# Nanobody variants against the regulator of nucleoside diphosphate kinase

The target is the regulator of nucleoside diphosphate kinase, and the binder is a nanobody (VHH). The site spans helical surface rich in acidic residues and a neighbouring strand.

Target sequence: MVVRTIYITEYDVSRLEDLLELAKEFNYRDRDDLKKLEEELSVAKVVDSKDIPPNIVTMNSKFRLRDLNADKEMVLTLVFPKDANIEKGKISVVSPIGTATLGYSVGDTIEWNIRSAAKKFKIEEILYQPEAAGDFHL

Starting nanobody: EVQLVESGGGLVQPGGSLRLSCAASGFDFEYSYMSWVRQAPGKGLEWIGRISGSGRTKYNPSLKSLVTISRDNSKNTLYLQMNSLRAEDTATYYCARRFIFFSGIPYWGQGTTVTVSS

This is the structural model for those sequences.
């Protein structure tokens, strides 16, 4: 299986590692979204928060995503599960869209299956990246 | 294209020490988390620990006092120092790109065998 290399901050890796450890303790072994996240983290290029390129979707980044099939755009914020709120556009990192966007850059096209249909999405813009704004606590 | 080659295994007496090496190529080693895992005969994989690109470590609590993971980014090499070895430490030792809690290890080496016997 070919896993695309993503960029992620060391701070984000640390918090995501804690999330995955908790999920393992509750025996969620059959969760495909957790397995996919874990696989991406295993091959990720990990950099310090101050060195992350500003065009990368990081935790708590707000970004514009275009559904290439429907030609519609969405504005989403990538969050940890406890902060998820789909009505406010806050998507969990362990959701299909969240897992597919973490660590990817503006211009990247993402493909994944929704209800057995392949969907293509494009990351069009980072509206807010905590690291680029100097918000290293987020 | 990713290659991980372990070395340094062999026969060692109980109470002895051994340092294993893992030569890495085909990826940006200095930006990658690396792990050691082991598999004793007839048993499953046991995670030993991992080390960040900058050298920060996390260990399996049951092994923390017995092992030290280090790396030399200039040589693309990962190390496992083992001390006070016991018969139960007999295993094949593998280096891997970061351990995975829920899925298999996507990139790991061929292993090096350590036998602890009098």
């Amino acid at each position: 299986m070919v896993v695309r290399t993503i960029y992620i901050t060391e701070y984000d890796v640390s918090r995501l590692e804690d999330l995955l450890e908790l999920a393992k303790e509750f025996n969620y072994r059959d969760r495909d979204d957790l397995k996919k996240l874990e696989e991406e983290l295993s091959v990720a290029k990990v950099v310090d928060s101050k060195d992350i390129p500003p065009n990368i979707v990081t935790m708590n980044s707000k970004f514009r995503l275009r559904d290439l099939n429907a030609d519609k755009e969405m504005v989403l914020t990538l969050v940890f599960p406890k902060d998820a709120n789909i009505e406010k556009g806050k998507i969990s990192v362990v959701s299909p869209i969240g897992t597919a966007t973490l660590g990817y850059s503006v211009g990247d096209t993402i493909e994944w299956n929704i209800r057995s249909a392949a969907k293509k999405f494009k990351i069009e813009e980072i509206l807010y990246q905590p690291e680029a704004a100097g918000d290293f606590h987020l | 294209e990713v290659q991980l080659v372990e070395s340094g295994g062999g026969l060692v007496q109980p109470g002895g020490s051994l340092r294993l090496s893992c030569a890495a190529s085909g990826f940006d080693f200095e930006y990658s988390y690396m792990s050691w895992v082991r598999q004793a005969p007839g048993k499953g994989l046991e995670w030993i620990g991992r080390i960040s690109g900058s050298g920060r470590t996390k260990y399996n609590p049951s092994l923390k006092s017995l092992v030290t993971i280090s790396r030399d980014n200039s040589k693309n090499t990962l190390y496992l120092q083992m001390n006070s070895l016991r018969a139960e430490d007999t295993a094949t030792y593998y280096c891997a790109r970061r351990f995975i809690f829920f899925s298999g290890i996507p990139y790991w080496g061929q292993g090096t065998t350590v036998t602890v016997s009098s």

Every structure and binding outcome here is predicted; none is measured. Residues are numbered sequentially along each chain, not by an antibody scheme.

At the start, the binder's CDR1 lies along target strand residues K45 to V47. CDR2 faces target E10, E17 and E21, while CDR3 covers the surface around target L20, K24 and E38 to V43. All replacements are in the binder, each made on the best design so far.

## CDR1 and the CDR3 loop

Y31T, in CDR1, is predicted to bind more weakly than the starting design and is set aside. The tyrosine rests against target K45 and V47 and shares a backbone hydrogen bond with V46. With threonine, no reliable pose emerges. Threonine has the same backbone groups, so the missing ring is the likely cause.

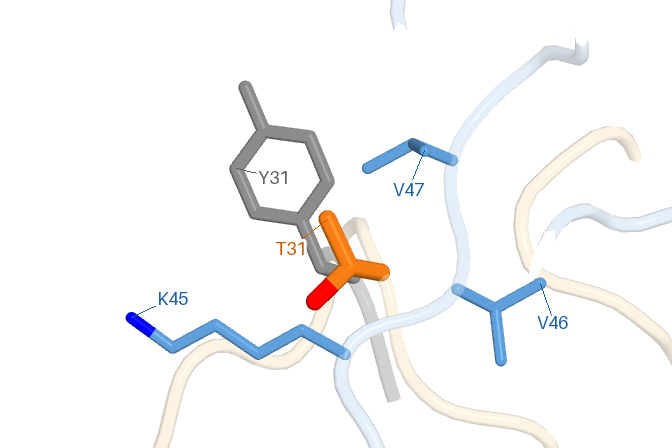
Y31T beside target K45, V46 and V47, with the old side chain gray, the new one orange and target residues blue. In every panel, a dashed line is a polar contact in that particular model; the description keeps to bonds found in a majority of the models.

F99S, in CDR3, is inferior by the score, and the starting design stands. The phenylalanine only grazes target S42, yet the serine variant cannot be placed with confidence. Direct contacts do not explain this; the ring may help shape the loop.

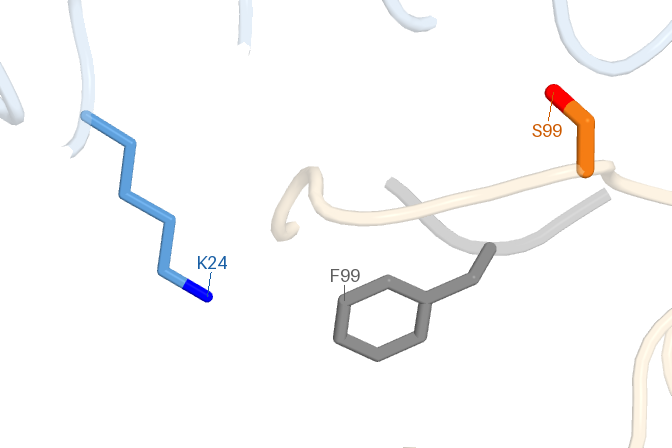
F99S laid onto the earlier design's pose, with target K24.

G104S, also in CDR3, is predicted to improve binding and becomes the best design so far. Glycine has no consistent contact, whereas serine sits against target E38. Binder R98 gains packing with target L41, and binder I100 with target E21 and K24. In exchange, binder R97 loses its hydrogen bond to the target V43 backbone, and binder F101 leaves target E17 and E21. Serine may help both through its own contact and by restricting a flexible loop.

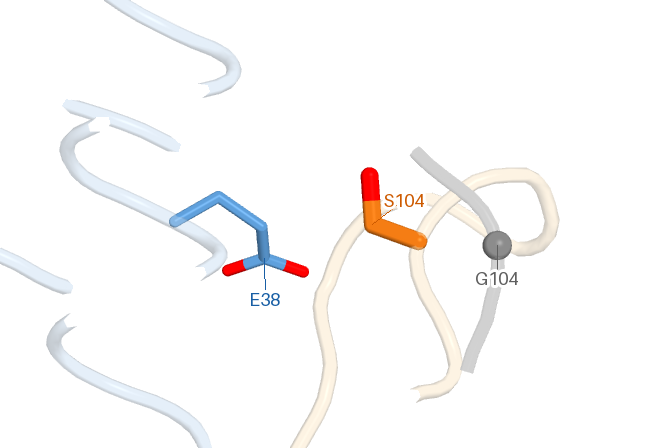
G104S with target E38.

R97L, at the base of CDR3, is predicted to destabilize the complex greatly and is dropped. The arginine lies against target V43, and the leucine variant has no well-defined binding mode. Leucine would ordinarily suit a valine neighbour, so arginine's length, charge or support of the loop probably matters beyond that contact.

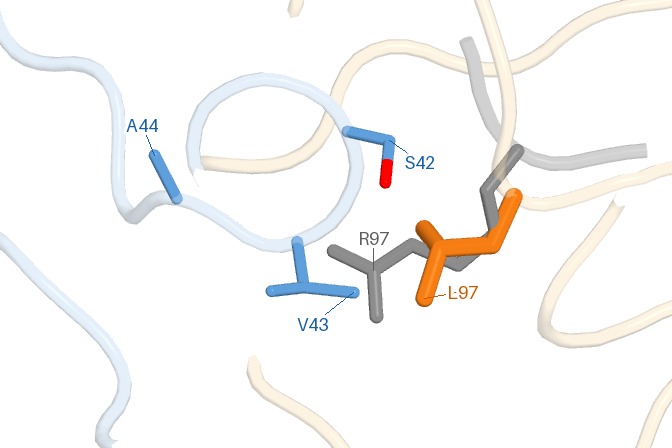
R97L near target S42, V43 and A44.

## The aromatic side chains of CDR1 and CDR3

Y33N, in CDR1, is expected to be a weaker binder than the G104S design and is not kept. Tyrosine covers target V13 and V46; asparagine instead hydrogen-bonds to target E17, and the pose shifts. Binder K58 gains a salt bridge to target D18, while binder R98 loses one to target E17. The new polar contacts appear to be poor compensation for uncovering the valines.

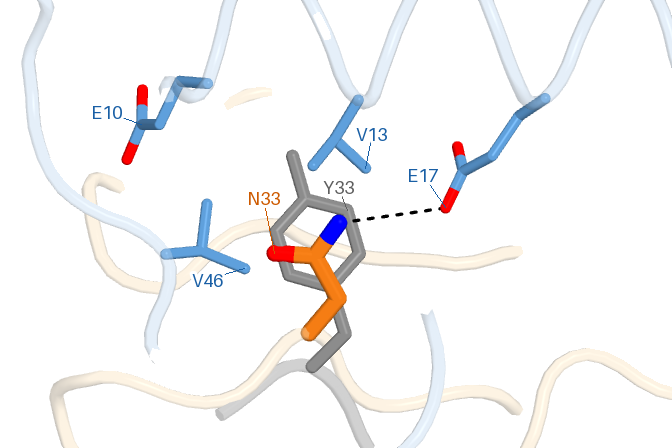
Y33N among target E10, V13, E17 and V46.

Y33F is predicted to impair binding, so tyrosine stays. Phenylalanine still covers target V13 and V46, but the surrounding contacts change much as they do with asparagine, including binder R98 losing its salt bridge to target E17 and its packing with L41. Only the hydroxyl has been removed, which suggests that it helps organize this polar neighbourhood.

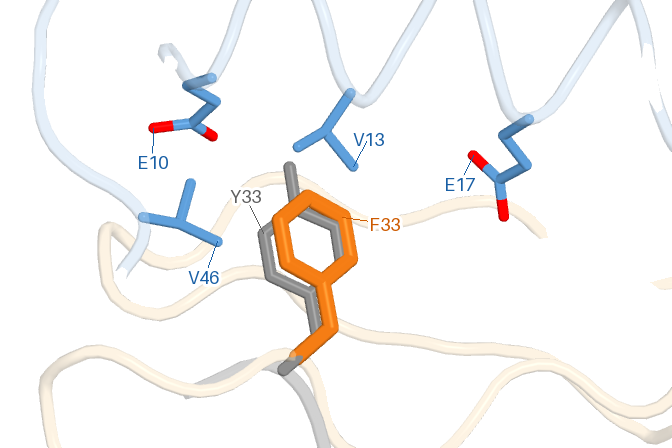
Y33F with target E10, V13, E17 and V46.

The CDR3 variant F101P is predicted to bind far more weakly and is discarded. The phenylalanine nestles among target L20, K24, R29 and E38, with a backbone hydrogen bond to E38. With proline, the nanobody's placement becomes uncertain. Proline lacks both the aromatic ring and the backbone NH, and it constrains the loop; any of these could contribute.

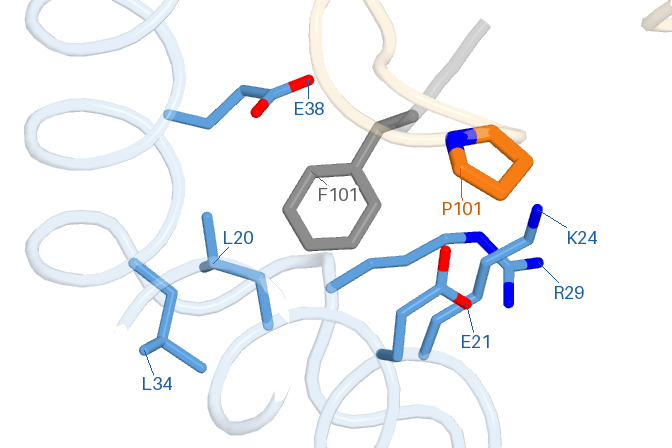
F101P superimposed on the earlier design's pose, with target L20, K24, R29 and E38 among the residues drawn.

Back in CDR1, Y31I is far inferior by the score and goes no further. No dependable pose replaces the one in which tyrosine lies across target K45 and V47. Hydrophobicity alone seems insufficient, perhaps because a short, branched side chain cannot supply a ring's broad face.

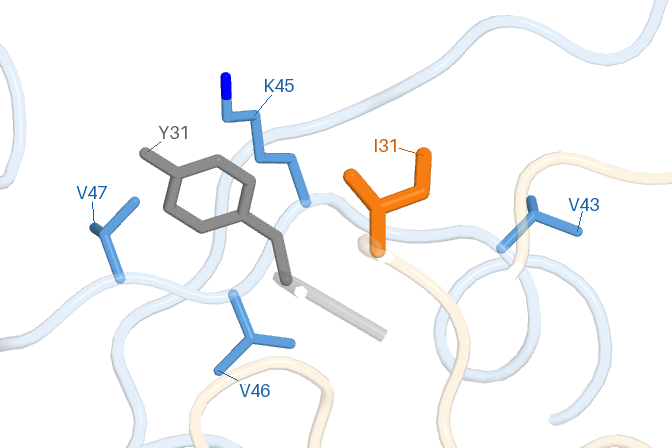
Y31I beside target V43, K45, V46 and V47.

Y31N is expected to be a much weaker binder and is also dropped. Asparagine gives no trustworthy arrangement against the target strand. Threonine, isoleucine and asparagine differ in polarity, but all lack tyrosine's size and flat ring, the simplest explanation for their shared direction.

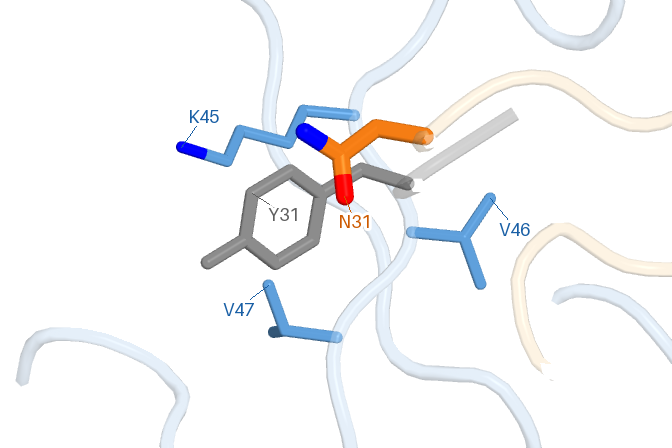
Y31N beside target K45, V46 and V47.

Y33W is predicted to destabilize the complex, leaving G104S as the only replacement carried forward. Tryptophan keeps the packing with target V13 and V46 and also reaches E10. CDR3 readjusts: binder F99 gains contact with target E17 and L41, while binder R98 loses bonds to target E38 and packing with L41. The contacts give no clear cause, though tyrosine's size and hydroxyl together may fit best.

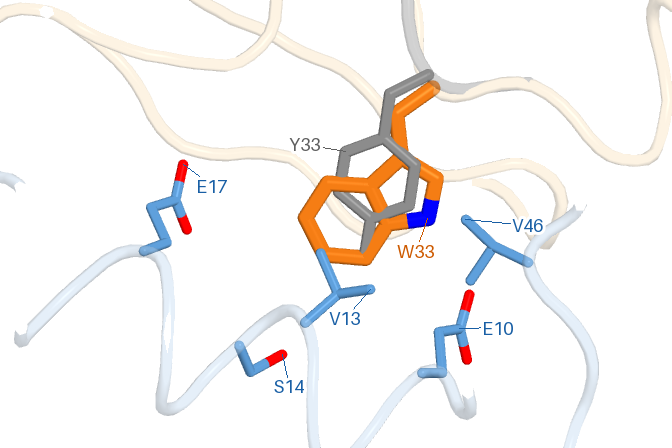
Y33W among target E10, V13, S14, E17 and V46.

## CDR2 and the first residues of CDR3

Together, S54Y in CDR2 and R98D and F99P in CDR3 are predicted to impair binding severely, and none is kept. Beforehand, binder S54 hydrogen-bonds to target E10, binder R98 forms salt bridges with target E17 and E38, and binder F99 makes only glancing contact. The variant has no convincing pose. Aspartate among glutamates could be repelled, but the bulky tyrosine or rigid proline may also be responsible.

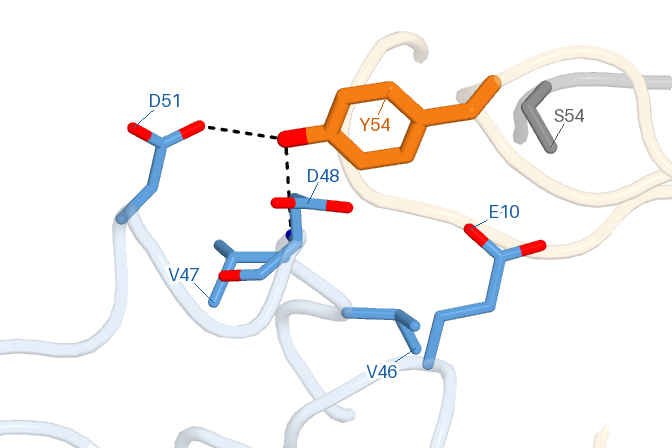
S54Y from the combined variant, with target E10, V46, V47, D48 and D51.

The CDR3 combination R97Q, R98G and F99R is far inferior by the score and is set aside. It removes the arginines that meet target V43, E17 and E38, and the complex is no longer modelled reliably. A new arginine at binder position 99 does not rescue it, although no single replacement can be blamed.

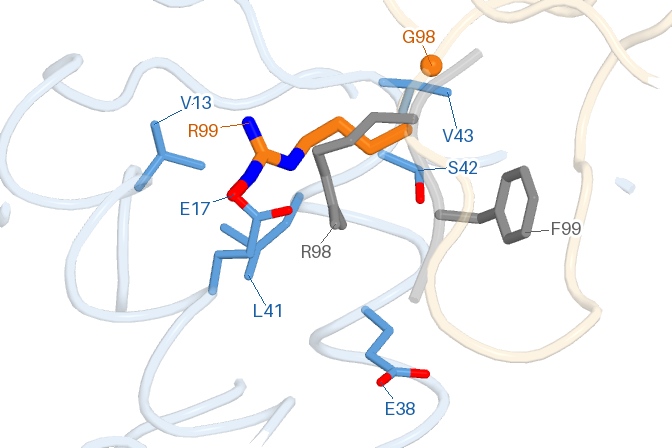
R98G and F99R with target V13, E17, E38, L41, S42 and V43.

G53P, in CDR2, is predicted to bind far more tightly and joins G104S in the best design so far. Glycine has no lasting contact, while the proline ring rests on target V46. Binder Y31 also gains packing with that valine, and binder S52 and S54 add contacts with target E10. Proline probably supplies nonpolar surface while holding CDR2 in a suitable shape. Binder R98 loses contacts with target E38 and L41, as in Y33W, so those losses alone do not decide an outcome.

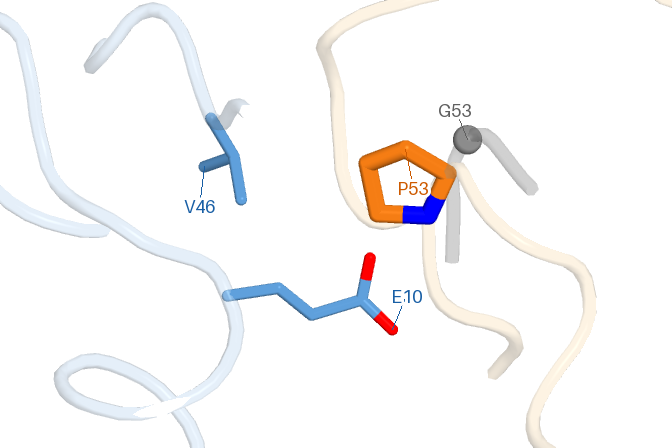
G53P with target E10 and V46.

D28E in CDR1, with F99L and I100F in CDR3, is predicted to stabilize the complex, and all three are carried forward. Binder D28 only brushes target K45, whereas the longer glutamate forms a salt bridge with it. Binder F99 has been lying against target V13, E17, E38 and L41; the smaller leucine touches target E17 and S42 and pairs with the S42 backbone.

Binder I100 offers a backbone hydrogen bond to target E38. Phenylalanine makes one to target S42 instead and spreads across E17, L20, E38 and L41. Meanwhile, binder F101 leaves target L20 and K24, and binder R97 leaves target V43. The new ring may take over coverage of the leucine patch, but the replacements' individual contributions cannot be separated.

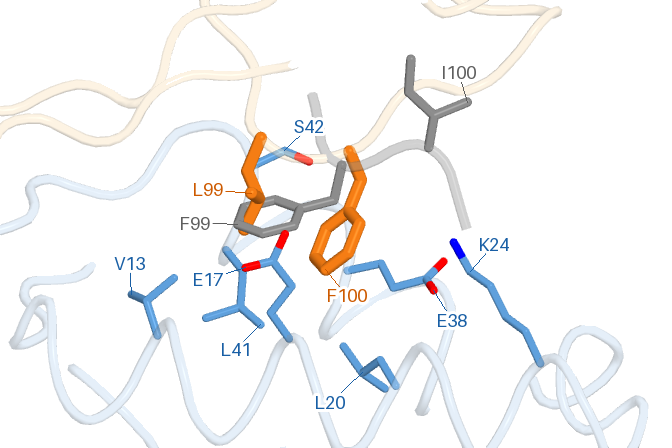
F99L and I100F with target V13, E17, L20, K24, E38, L41 and S42.

## The acidic helix face

K58L, in CDR2, is expected to be a much weaker binder and is not retained. Lysine forms salt bridges with target E17, D18 and E21, while leucine scarcely reaches E17. Binder L99 also loses its hold on target S42, and binder F100 on target L20. Charge pairing here may therefore help seat CDR3 as well.

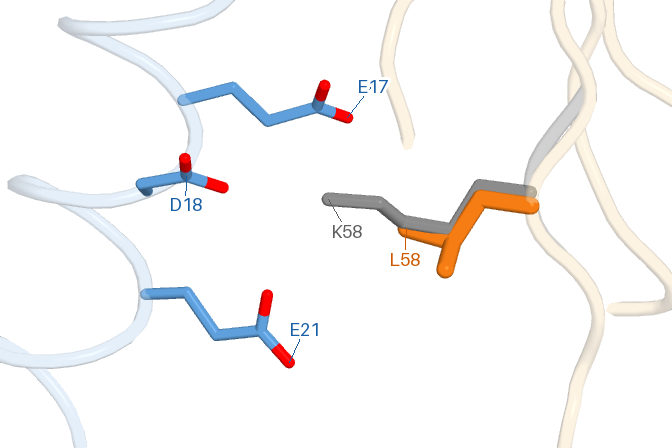
K58L with target E17, D18 and E21.

K58Y is predicted to impair binding greatly, so lysine remains. Tyrosine leans against target E17 but cannot form the salt bridges. Binder R97 and F101 regain some packing, while binder L99 again parts from target S42. Both the aliphatic and the aromatic replacement point to positive charge as the likely requirement.

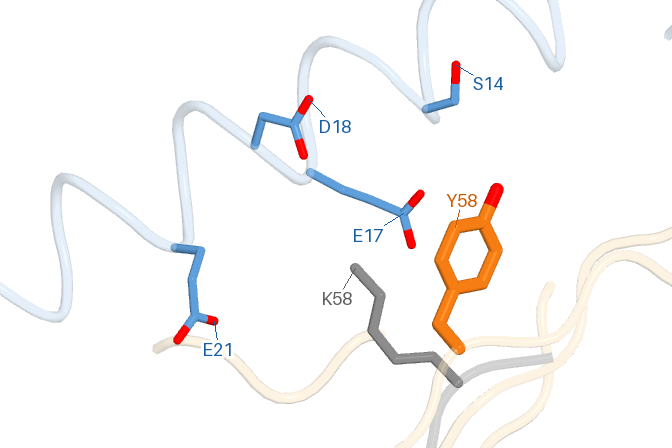
K58Y with target S14, E17, D18 and E21.

## The whole interface

The best design overall carries D28E, G53P, F99L, I100F and G104S. It is predicted to bind far more tightly than the starting nanobody, and its interface is modelled with confidence.

Final nanobody: EVQLVESGGGLVQPGGSLRLSCAASGFEFEYSYMSWVRQAPGKGLEWIGRISPSGRTKYNPSLKSLVTISRDNSKNTLYLQMNSLRAEDTATYYCARRLFFFSSIPYWGQGTTVTVSS

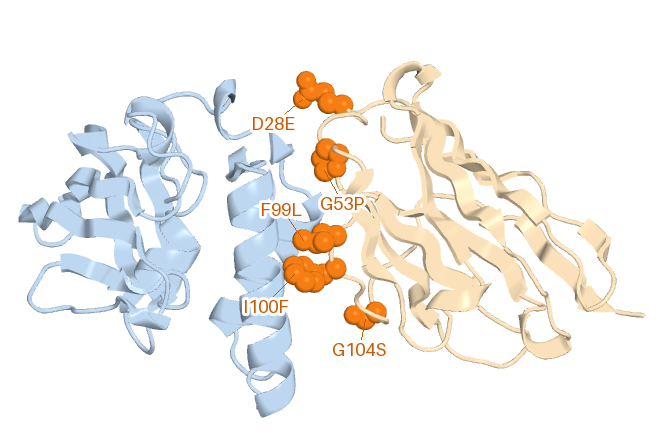
The final complex, with the target pale blue, the binder pale orange and side chains that differ from the start as orange spheres.

Around the target strand and V13, the predictions favor tyrosines at binder positions 31 and 33, with proline at 53 against target V46. On the acidic helix they favor positive charge, most clearly lysine at binder position 58. Binder R50 and R56 also pair with target E17 and E10, respectively, though neither is varied, and binder S52 and S54 hydrogen-bond to target E10.

In CDR3, the predictions favor serine at 104. Leucine at 99 and phenylalanine at 100, the latter over target L20 and L41, are supported only as a set with binder E28. The predictions argue against replacing the CDR1 tyrosines, neutralizing binder K58, or introducing leucine at 97, serine at 99 or proline at 101. Combinations that remove binder R98 are also disfavored, although its own share is unresolved.